Target, Notchless protein 1: MIASASFDKSVRLWDGVTGKFICALRGHVADVYMVSWSADSRMLVSGSKDSTVKVWDAGKRKLKEDLPGHADEVFAVDWSGDGARVVSAGRDKVVKIWKQ

Starting minibinder: REVERLKRRLKKKGFVVKAREDGNVLTIDIGQERPMSEAEQMAMQAKLVKAASRQPADASNDELVAAVARALLRLQ

Here is the predicted structure of the unmutated complex.
């Protein structure tokens, strides 16, 4: 399964073998700049022009968590290799590290 | 310590780095005295995020700050 960030406010999921579109994960209210998979490939994190970071359950195709606190657009997101932390950064010139 | 050395080196290049922890969130503020284009900022931030995410699960706040600071220095 492949994920892409979209300027249509969605995170799009695609079949990694066939390339067929699966679904759009909606909830962001502006462009999505970046997505990243967790190491276990179960979760996605996304960063958006709407200044939020969102965590998605890819298997359930649903928003799992909203991570507020950025004051401006979020350009970059990533998961740590062990899945314990989400990292984000944006136009507000901060790097946030979210510890679970 | 290493974080304070890194912060001093960054200040000479026009960056002020401050960190604070609120609950389970560590916030690293990167103050810039010089203008930076949006494209440069986006590229920088992608690299800083990667540097922080590569740290071990048991990394301390100081180690996380140091990783971001080192990555920022490499870009300068």
């Amino acid at each position: 399964m492949i994920a892409s960030a979209s300027f249509d406010k969605s995170v799009r999921l695609w079949d990694g073998v066939t390339g067929k579109f699966i679904c759009a994960l909606r909830g962001h209210v502006a462009d999505v700049y970046m997505v990243s998979w967790s190491a276990d490939s179960r979760m996605l994190v996304s960063g958006s022009k709407d200044s939020t970071v969102k965590v998605w359950d890819a298997g359930k195709r649903k928003l799992k968590e909203d991570l507020p606190g950025h004051a401006d657009e979020v350009f970059a997101v990533d998961w740590s290799g062990d899945g314990a932390r989400v990292v984000s950064a944006g136009r507000d010139k901060v790097v946030k590290i979210w510890k679970q | 310590r290493e974080v304070e050395r890194l912060k001093r080196r960054l200040k000479k290049k026009g960056f002020v780095v401050k960190a604070r922890e609120d609950g389970n969130v560590l916030t690293i503020d990167i103050g810039q005295e010089r203008p930076m284009s949006e494209a440069e900022q986006m590229a920088m931030q992608a690299k800083l995020v990667k540097a922080a995410s590569r740290q071990p699960a048991d990394a301390s706040n100081d180690e996380l700050v140091a990783a971001v600071a080192r990555a920022l220095l490499r870009l300068q």

All structures and binding outcomes here were predicted by computer, and none was measured experimentally.

## Variant 1: Ile28Pro

In the starting design, which served as the baseline, Ile28 lay in the binder's second strand and hydrogen-bonded to target Val95, backbone to backbone. Ile28Pro was predicted to destabilize the complex severely and was dropped. No reliable bound arrangement emerged. Proline lacks an amide hydrogen and fits poorly within a sheet, so it probably disrupted the pairing of the strands.

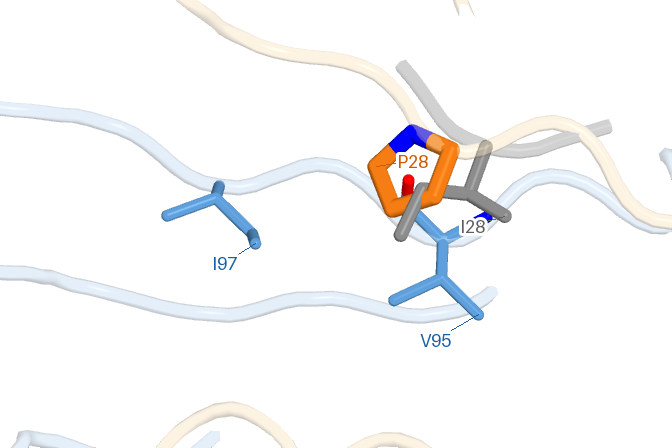
Ile28Pro beside target Val95 and Ile97, with the old side chain gray, the new one orange and target residues blue. Throughout, dashed lines are the polar contacts of just the one model drawn; the text counts only contacts that most of the models share.

## Variant 2: Glu38Ile and Gln41Glu

Both edits fell in the binder's second helix. Glu38 had formed a salt bridge with target Arg91 while lying near the like charge of target Glu73, and Gln41 had hydrogen-bonded to the Arg91 backbone. Predicted binding was essentially unchanged, so the baseline stood. Ile38 only grazed target Phe75 and Arg91, while Glu41 formed a salt bridge with target Lys93. One ion pair may have replaced another.

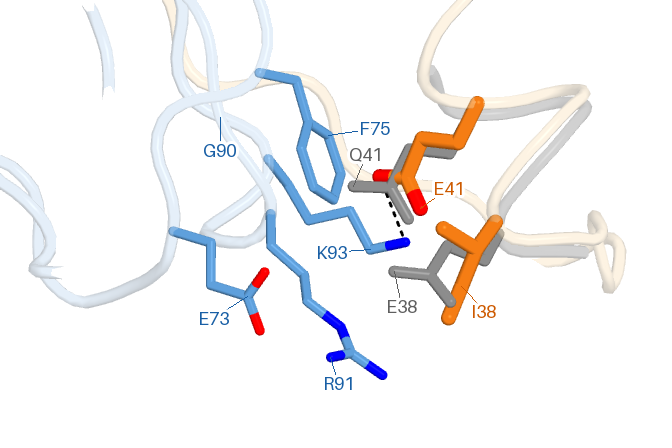
Glu38Ile and Gln41Glu with target Glu73, Phe75, Gly90, Arg91 and Lys93.

## Variant 3: Ile28Trp

Ile28Trp put a large aromatic ring on the strand residue whose backbone paired with target Val95. The modelled interaction got weaker, and the edit was set aside. Trp28 kept the backbone bond and also rested against Val95, but neighboring contacts shifted: binder Thr27 left target Val94, and binder Gln45 moved from target Ala89 toward Phe75 and Lys93. The ring may have been too bulky for the space between the binder's strand and helix.

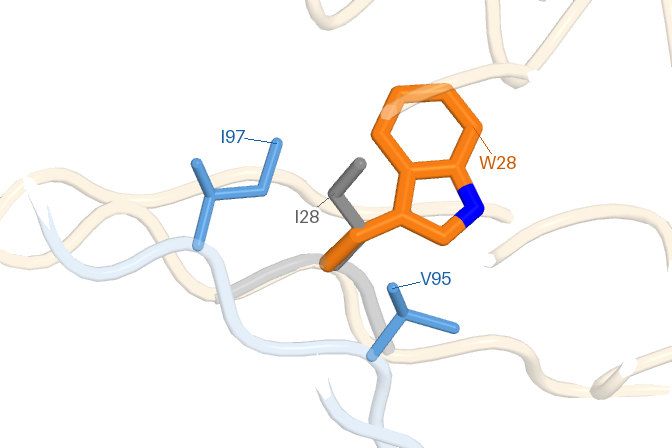
Ile28Trp near target Val95 and Ile97.

## Variant 4: Lys50Arg

Lys50, in the binder's second helix, formed a salt bridge with target Asp78. Lys50Arg was predicted to be harmless, though without enough benefit to be kept. Arg50 made the same bridge, suggesting that either long, positive side chain could serve.

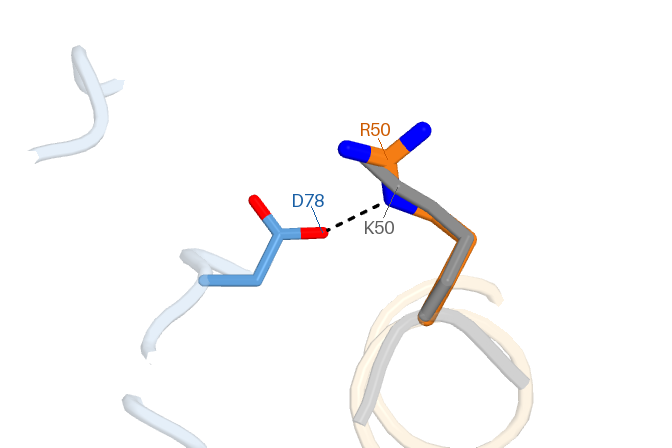
Lys50Arg opposite target Asp78.

## Variant 5: Asp29Thr

Asp29 lay against target Val94 from the binder's second strand. With Asp29Thr, predicted binding stayed about level and the baseline was retained. Thr29 still touched Val94, and binder Arg20 no longer sat near the like charge of target Lys96. Threonine generally suits strands, but this contact apparently had little preference between the two residues.

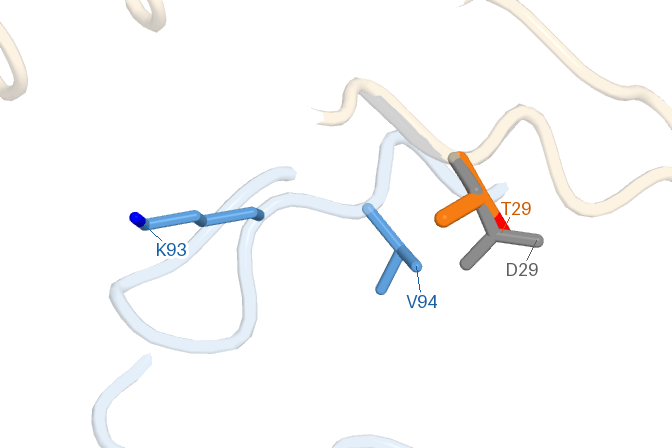
Asp29Thr with target Lys93 and Val94.

## Variant 6: Val25Ser and Gln45Met

Val25, in the binder's second strand, rested on target Lys96 and Trp98. Gln45, in the second helix, covered target Ala89 and Gly90 and hydrogen-bonded to the Gly90 backbone. Editing both left the modelled interaction about as strong as before, and neither edit was adopted. Ser25 reached only Trp98. Met45 gave up the hydrogen bond but lay against target Phe75, Ala89 and Lys93. New nonpolar contact may have offset the losses, although the separate effects were unknown.

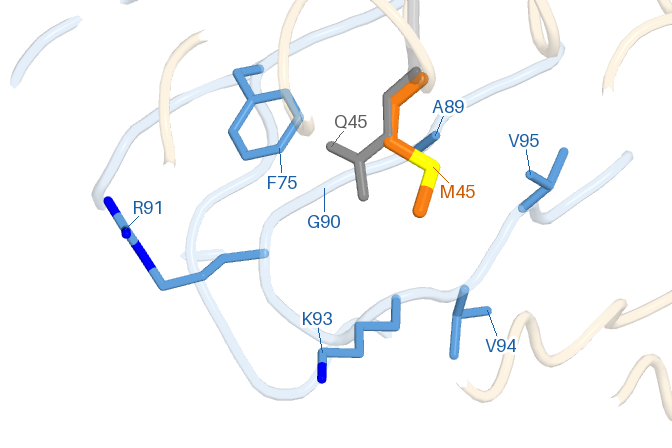
Gln45Met among target Phe75, Ala89, Gly90, Arg91, Lys93, Val94 and Val95.

## Variant 7: Gln41Trp

Gln41Trp replaced the helix residue that hydrogen-bonded to the backbone of target Arg91. It was predicted to be neither helpful nor harmful and was not kept. Trp41 bonded to the backbone of target Gly90 instead and leaned on Lys93. This position seemed to have room for a large ring without profiting from it.

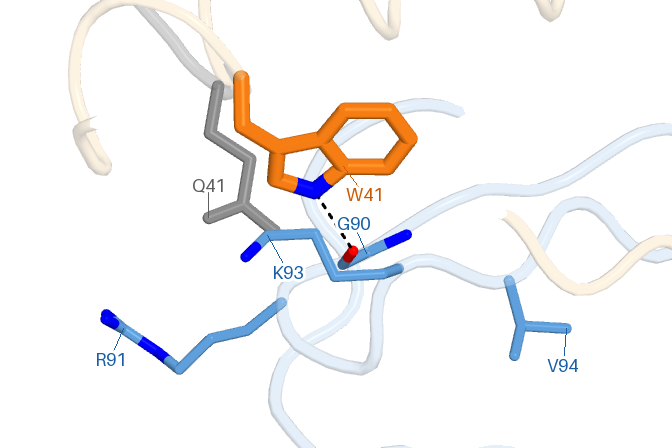
Gln41Trp beside target Gly90, Arg91, Lys93 and Val94.

## Variant 8: Gln45Tyr and Val49Phe

These edits lay a helical turn apart. Gln45 had met target Ala89 and Gly90, while Val49 had nestled against two target strands, spanning Ala76 to Asp78 and Val87 to Ala89. The pair was predicted to destabilize the complex and was discarded.

Tyr45 contacted target Phe75 and Lys93 to Val95, with a hydrogen bond to the Lys93 backbone. Phe49 kept most of the valine's partners and reached Val95. However, binder Leu48 lost target Val95, and binder Ala52 lost target Val87. The rings may have propped the helix out of its close fit, but neither could be blamed individually.

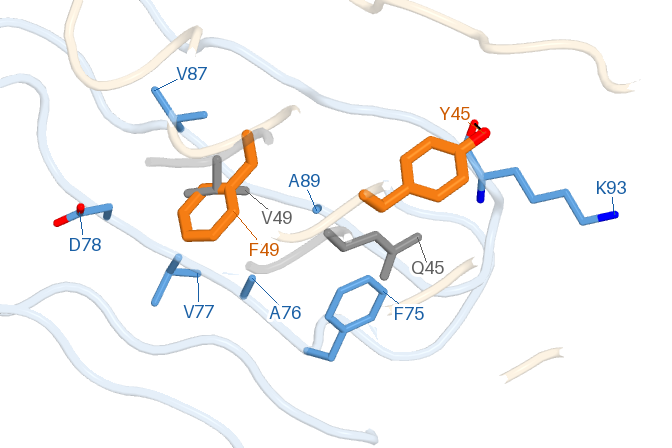
Gln45Tyr and Val49Phe against target Phe75, Ala76, Val77, Asp78, Val87, Ala89 and Lys93.

## Variant 9: Lys50Arg and Ser53Ala

Binder Lys50 and Ser53 both engaged target Asp78 from the second helix, through a salt bridge and a hydrogen bond respectively. Predicted binding hardly moved with the two edits, and the baseline held. Arg50 preserved the bridge, while Ala53 touched Asp78 without bonding to it. Since Lys50Arg alone had been neutral, the serine hydroxyl appeared dispensable, at least with the bridge present.

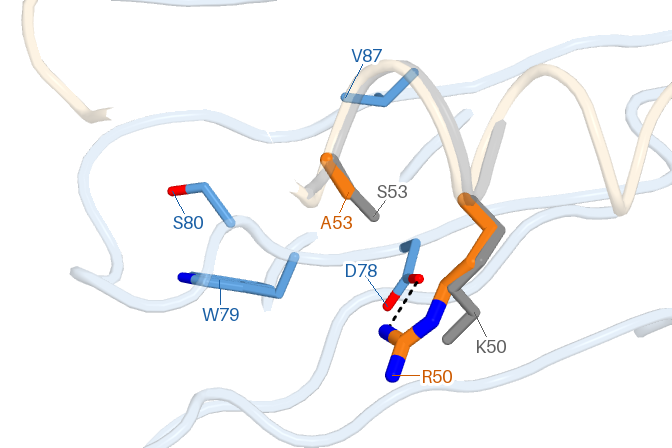
Lys50Arg and Ser53Ala near target Asp78, Trp79, Ser80 and Val87.

## Variant 10: Gln32Asn

Gln32, in a binder loop, only brushed target Lys93. Shortening it through Gln32Asn was predicted to be harmless but brought no clear gain, so it was not carried forward. Asn32 remained just as marginal, which probably explained the small effect, although binder Gln41 did pick up contact with target Phe75.

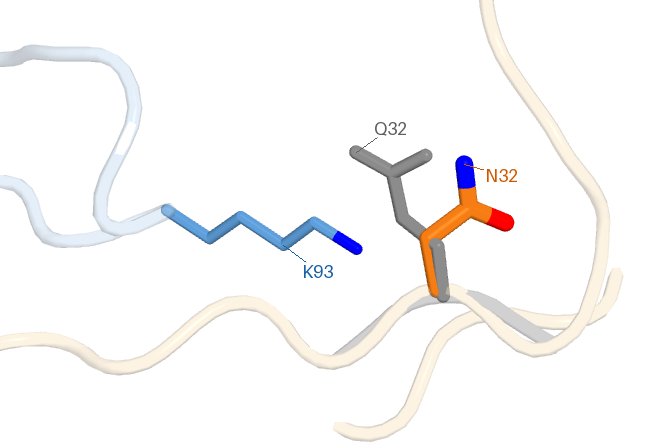
Gln32Asn next to target Lys93.

## Variant 11: Val49Ala and Ala59Leu

Binder Val49 sat on the target strands around Ala76 and Val87, whereas Ala59, in a binder loop, scarcely reached target Arg85. The modelled interaction became far weaker with these edits, and both were rejected. The binder could no longer be placed with confidence. Trimming the well-surrounded valine plausibly left a gap in the interface, though harm from the larger Leu59 could not be excluded.

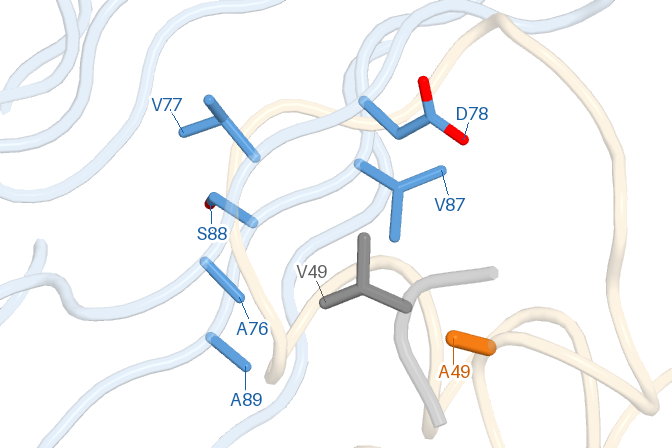
Val49Ala, laid onto the earlier design's pose, with target Ala76, Val77, Asp78, Val87, Ser88 and Ala89.

## Variant 12: Glu38Gln

Glu38Gln removed the charge from the helix residue that paired with target Arg91 and lay near target Glu73. Predicted binding was about the same, leaving the baseline in place. Gln38 hydrogen-bonded to Arg91 and touched target Phe75. Losing the salt bridge may have been balanced by these contacts and by relief from the repulsion.

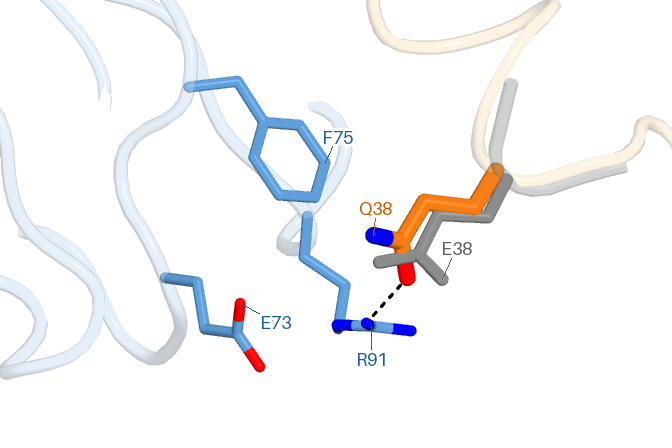
Glu38Gln with target Glu73, Phe75 and Arg91.

## Variant 13: Asn24Gln and Gln55Tyr

Both residues lay in binder loops. Asn24 rested on target Lys99 and paired with its backbone, and the backbone of Gln55 hydrogen-bonded to target Arg85. Together the edits were predicted to be harmful and were left behind. Both new residues preserved those interactions. Elsewhere, binder Ala57 traded packing for a backbone hydrogen bond at target Asp82, and binder Gln45 lost its packing against target Gly90. These small shifts did not clearly explain the decline.

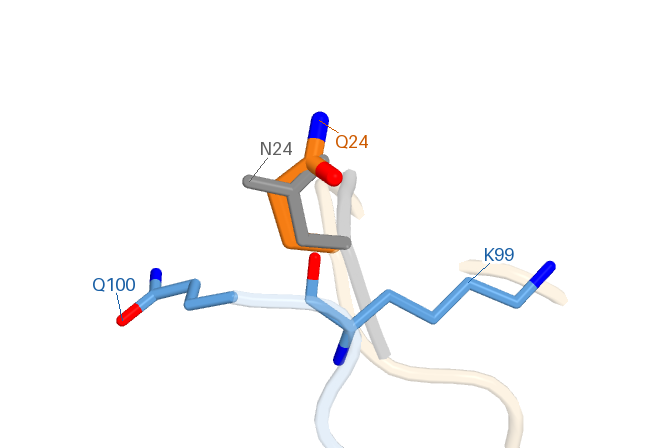
Asn24Gln beside target Lys99 and Gln100.

## Variant 14: Leu48Ser and Val49Pro

In the binder's second helix, Leu48 leaned on target Val95, and Val49 covered the strands around target Ala76 and Val87. Predicted binding was sharply reduced by the two edits, so the baseline remained. No dependable pose was found. Serine removed nonpolar bulk and proline tends to break helices, so either could have undone this part of the interface.

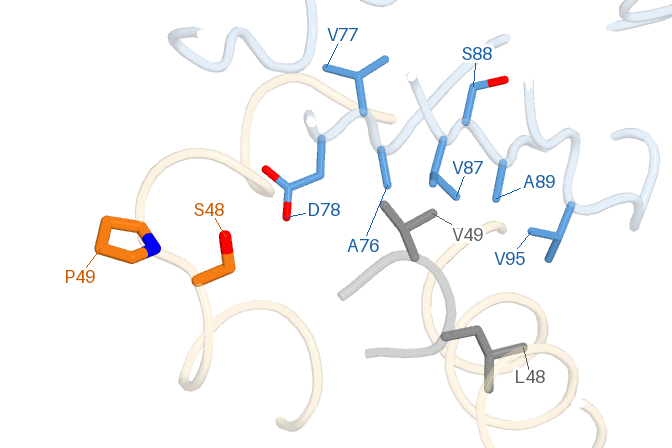
Leu48Ser and Val49Pro, laid onto the earlier design's pose, with target Ala76, Val77, Asp78, Val87, Ser88, Ala89 and Val95.

## Variant 15: Val25Leu and Glu38Asp

Val25, on the binder's strand, touched target Lys96 and Trp98, while Glu38, on the helix, bridged to target Arg91 close to Glu73. These edits were predicted to stabilize the complex, and the variant became the baseline.

Leu25 kept both partners. Asp38 retained the salt bridge, touched target Phe75 and no longer lay near Glu73. Binder Met42 gained contact with target Tyr33, and binder Arg20 moved clear of target Lys96, although binder Thr27 lost its hydrogen bond to Lys96 and its contact with Val94. The shorter acid may have kept the attraction while escaping the repulsion, and leucine may have covered its patch better. Neither edit was tested alone.

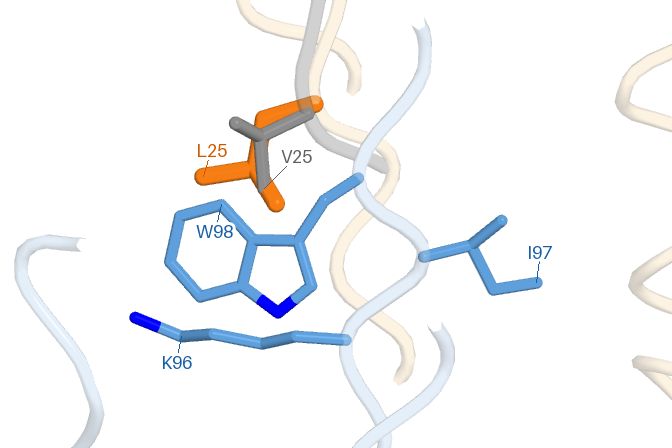
Val25Leu with target Lys96, Ile97 and Trp98.

## Variant 16: Asp38Gly

Asp38Gly removed the side chain that touched target Phe75 and bridged to Arg91 in the new baseline. The modelled interaction weakened, and aspartate was retained. Gly38 made no persistent target contact, and binder Met42 lost target Tyr33. Since uncharged residues had been tolerated here earlier, the cost may have come from losing the side chain altogether, along with glycine's tendency to loosen helices.

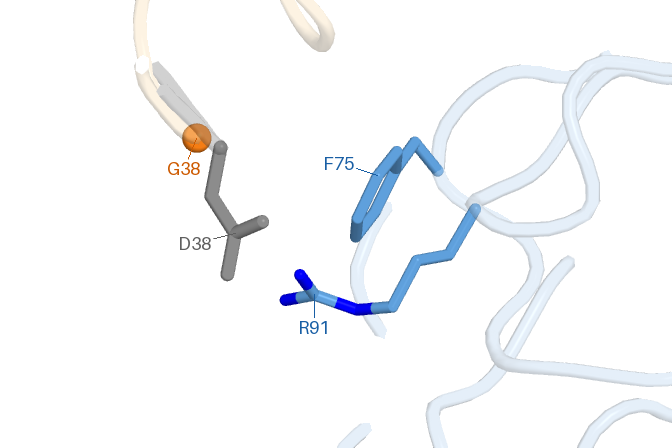
Asp38Gly near target Phe75 and Arg91.

## Variant 17: Gln41Met

In this baseline, binder Gln41 lay against target Phe75. Gln41Met left predicted binding practically unchanged and was not adopted. Met41 extended the contact to target Arg91 and Lys93. As with tryptophan earlier, extra contact at this apparently permissive helix position brought no clear advantage.

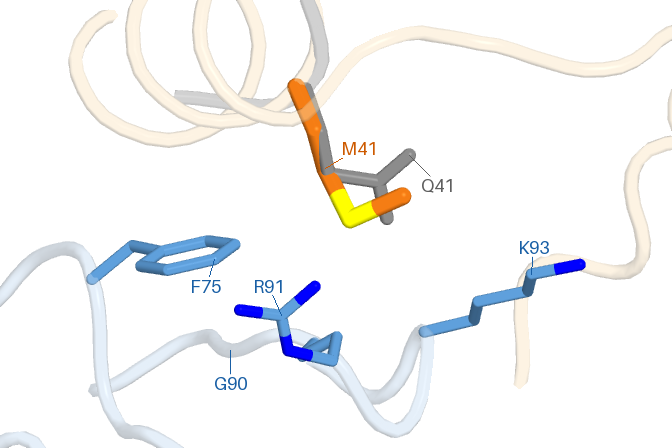
Gln41Met among target Phe75, Gly90, Arg91 and Lys93.

## Variant 18: Ile30Leu

Ile30, in the loop after the binder's second strand, paired its backbone with that of target Lys93. Ile30Leu improved predicted binding and was carried forward. Leu30 kept the hydrogen bond and also settled against Lys93. Binder Asp38 gained packing against target Arg91, and binder Val68 reached target Val95. Moving the side-chain branch farther from the backbone probably allowed a closer fit.

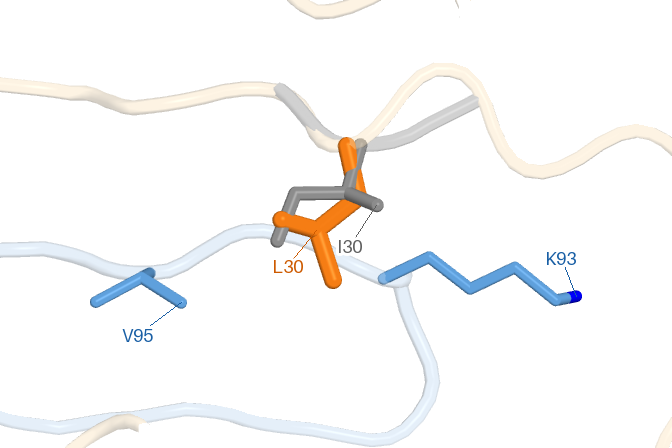
Ile30Leu beside target Lys93 and Val95.

## Final design

The best design combined Val25Leu, Ile30Leu and Glu38Asp. Its predicted binding was greatly improved over the start, and its interface was modelled with confidence.

Final sequence: REVERLKRRLKKKGFVVKAREDGNLLTIDLGQERPMSDAEQMAMQAKLVKAASRQPADASNDELVAAVARALLRLQ

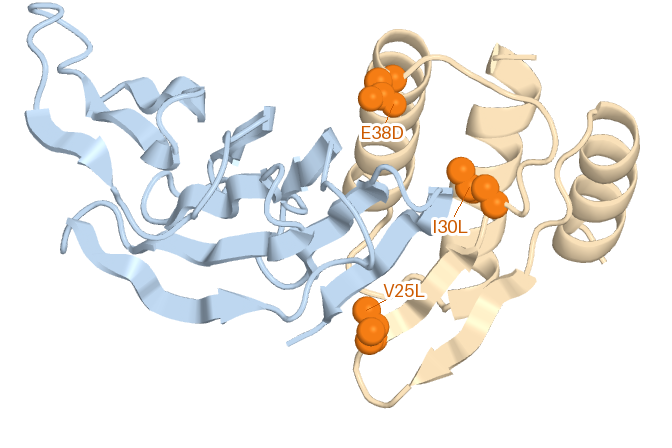
The whole final complex, with the target pale blue, the binder pale orange and the side chains that differ from the start as orange spheres.

## What the predictions favored

The predictions favored an unbroken binder strand along the target's sheet, with the backbones of binder residues 24, 26, 28 and 30 paired to target Lys99, Ile97, Val95 and Lys93. Medium-sized aliphatic side chains suited this stretch: leucine at 25 over target Lys96 and Trp98, isoleucine at 28, and leucine at 30 against target Lys93.

The second helix supplied the other main surface. The favored arrangement had compact binder Val49 on the target strands around Ala76 and Val87, with binder Leu48 on target Val95. On either side, it paired a short acid at binder position 38 with target Arg91, and lysine or arginine at 50 with target Asp78. Binder positions 29, 32, 41 and 53 tolerated the replacements tried.

The predictions argued against proline or tryptophan at binder position 28 and glycine at 38. They also cautioned against crowding positions 45 and 49 with rings, or putting small residues or proline at 48 and 49, although those edits were only tested in pairs. Overall, they favored modest adjustments of shape over added bulk.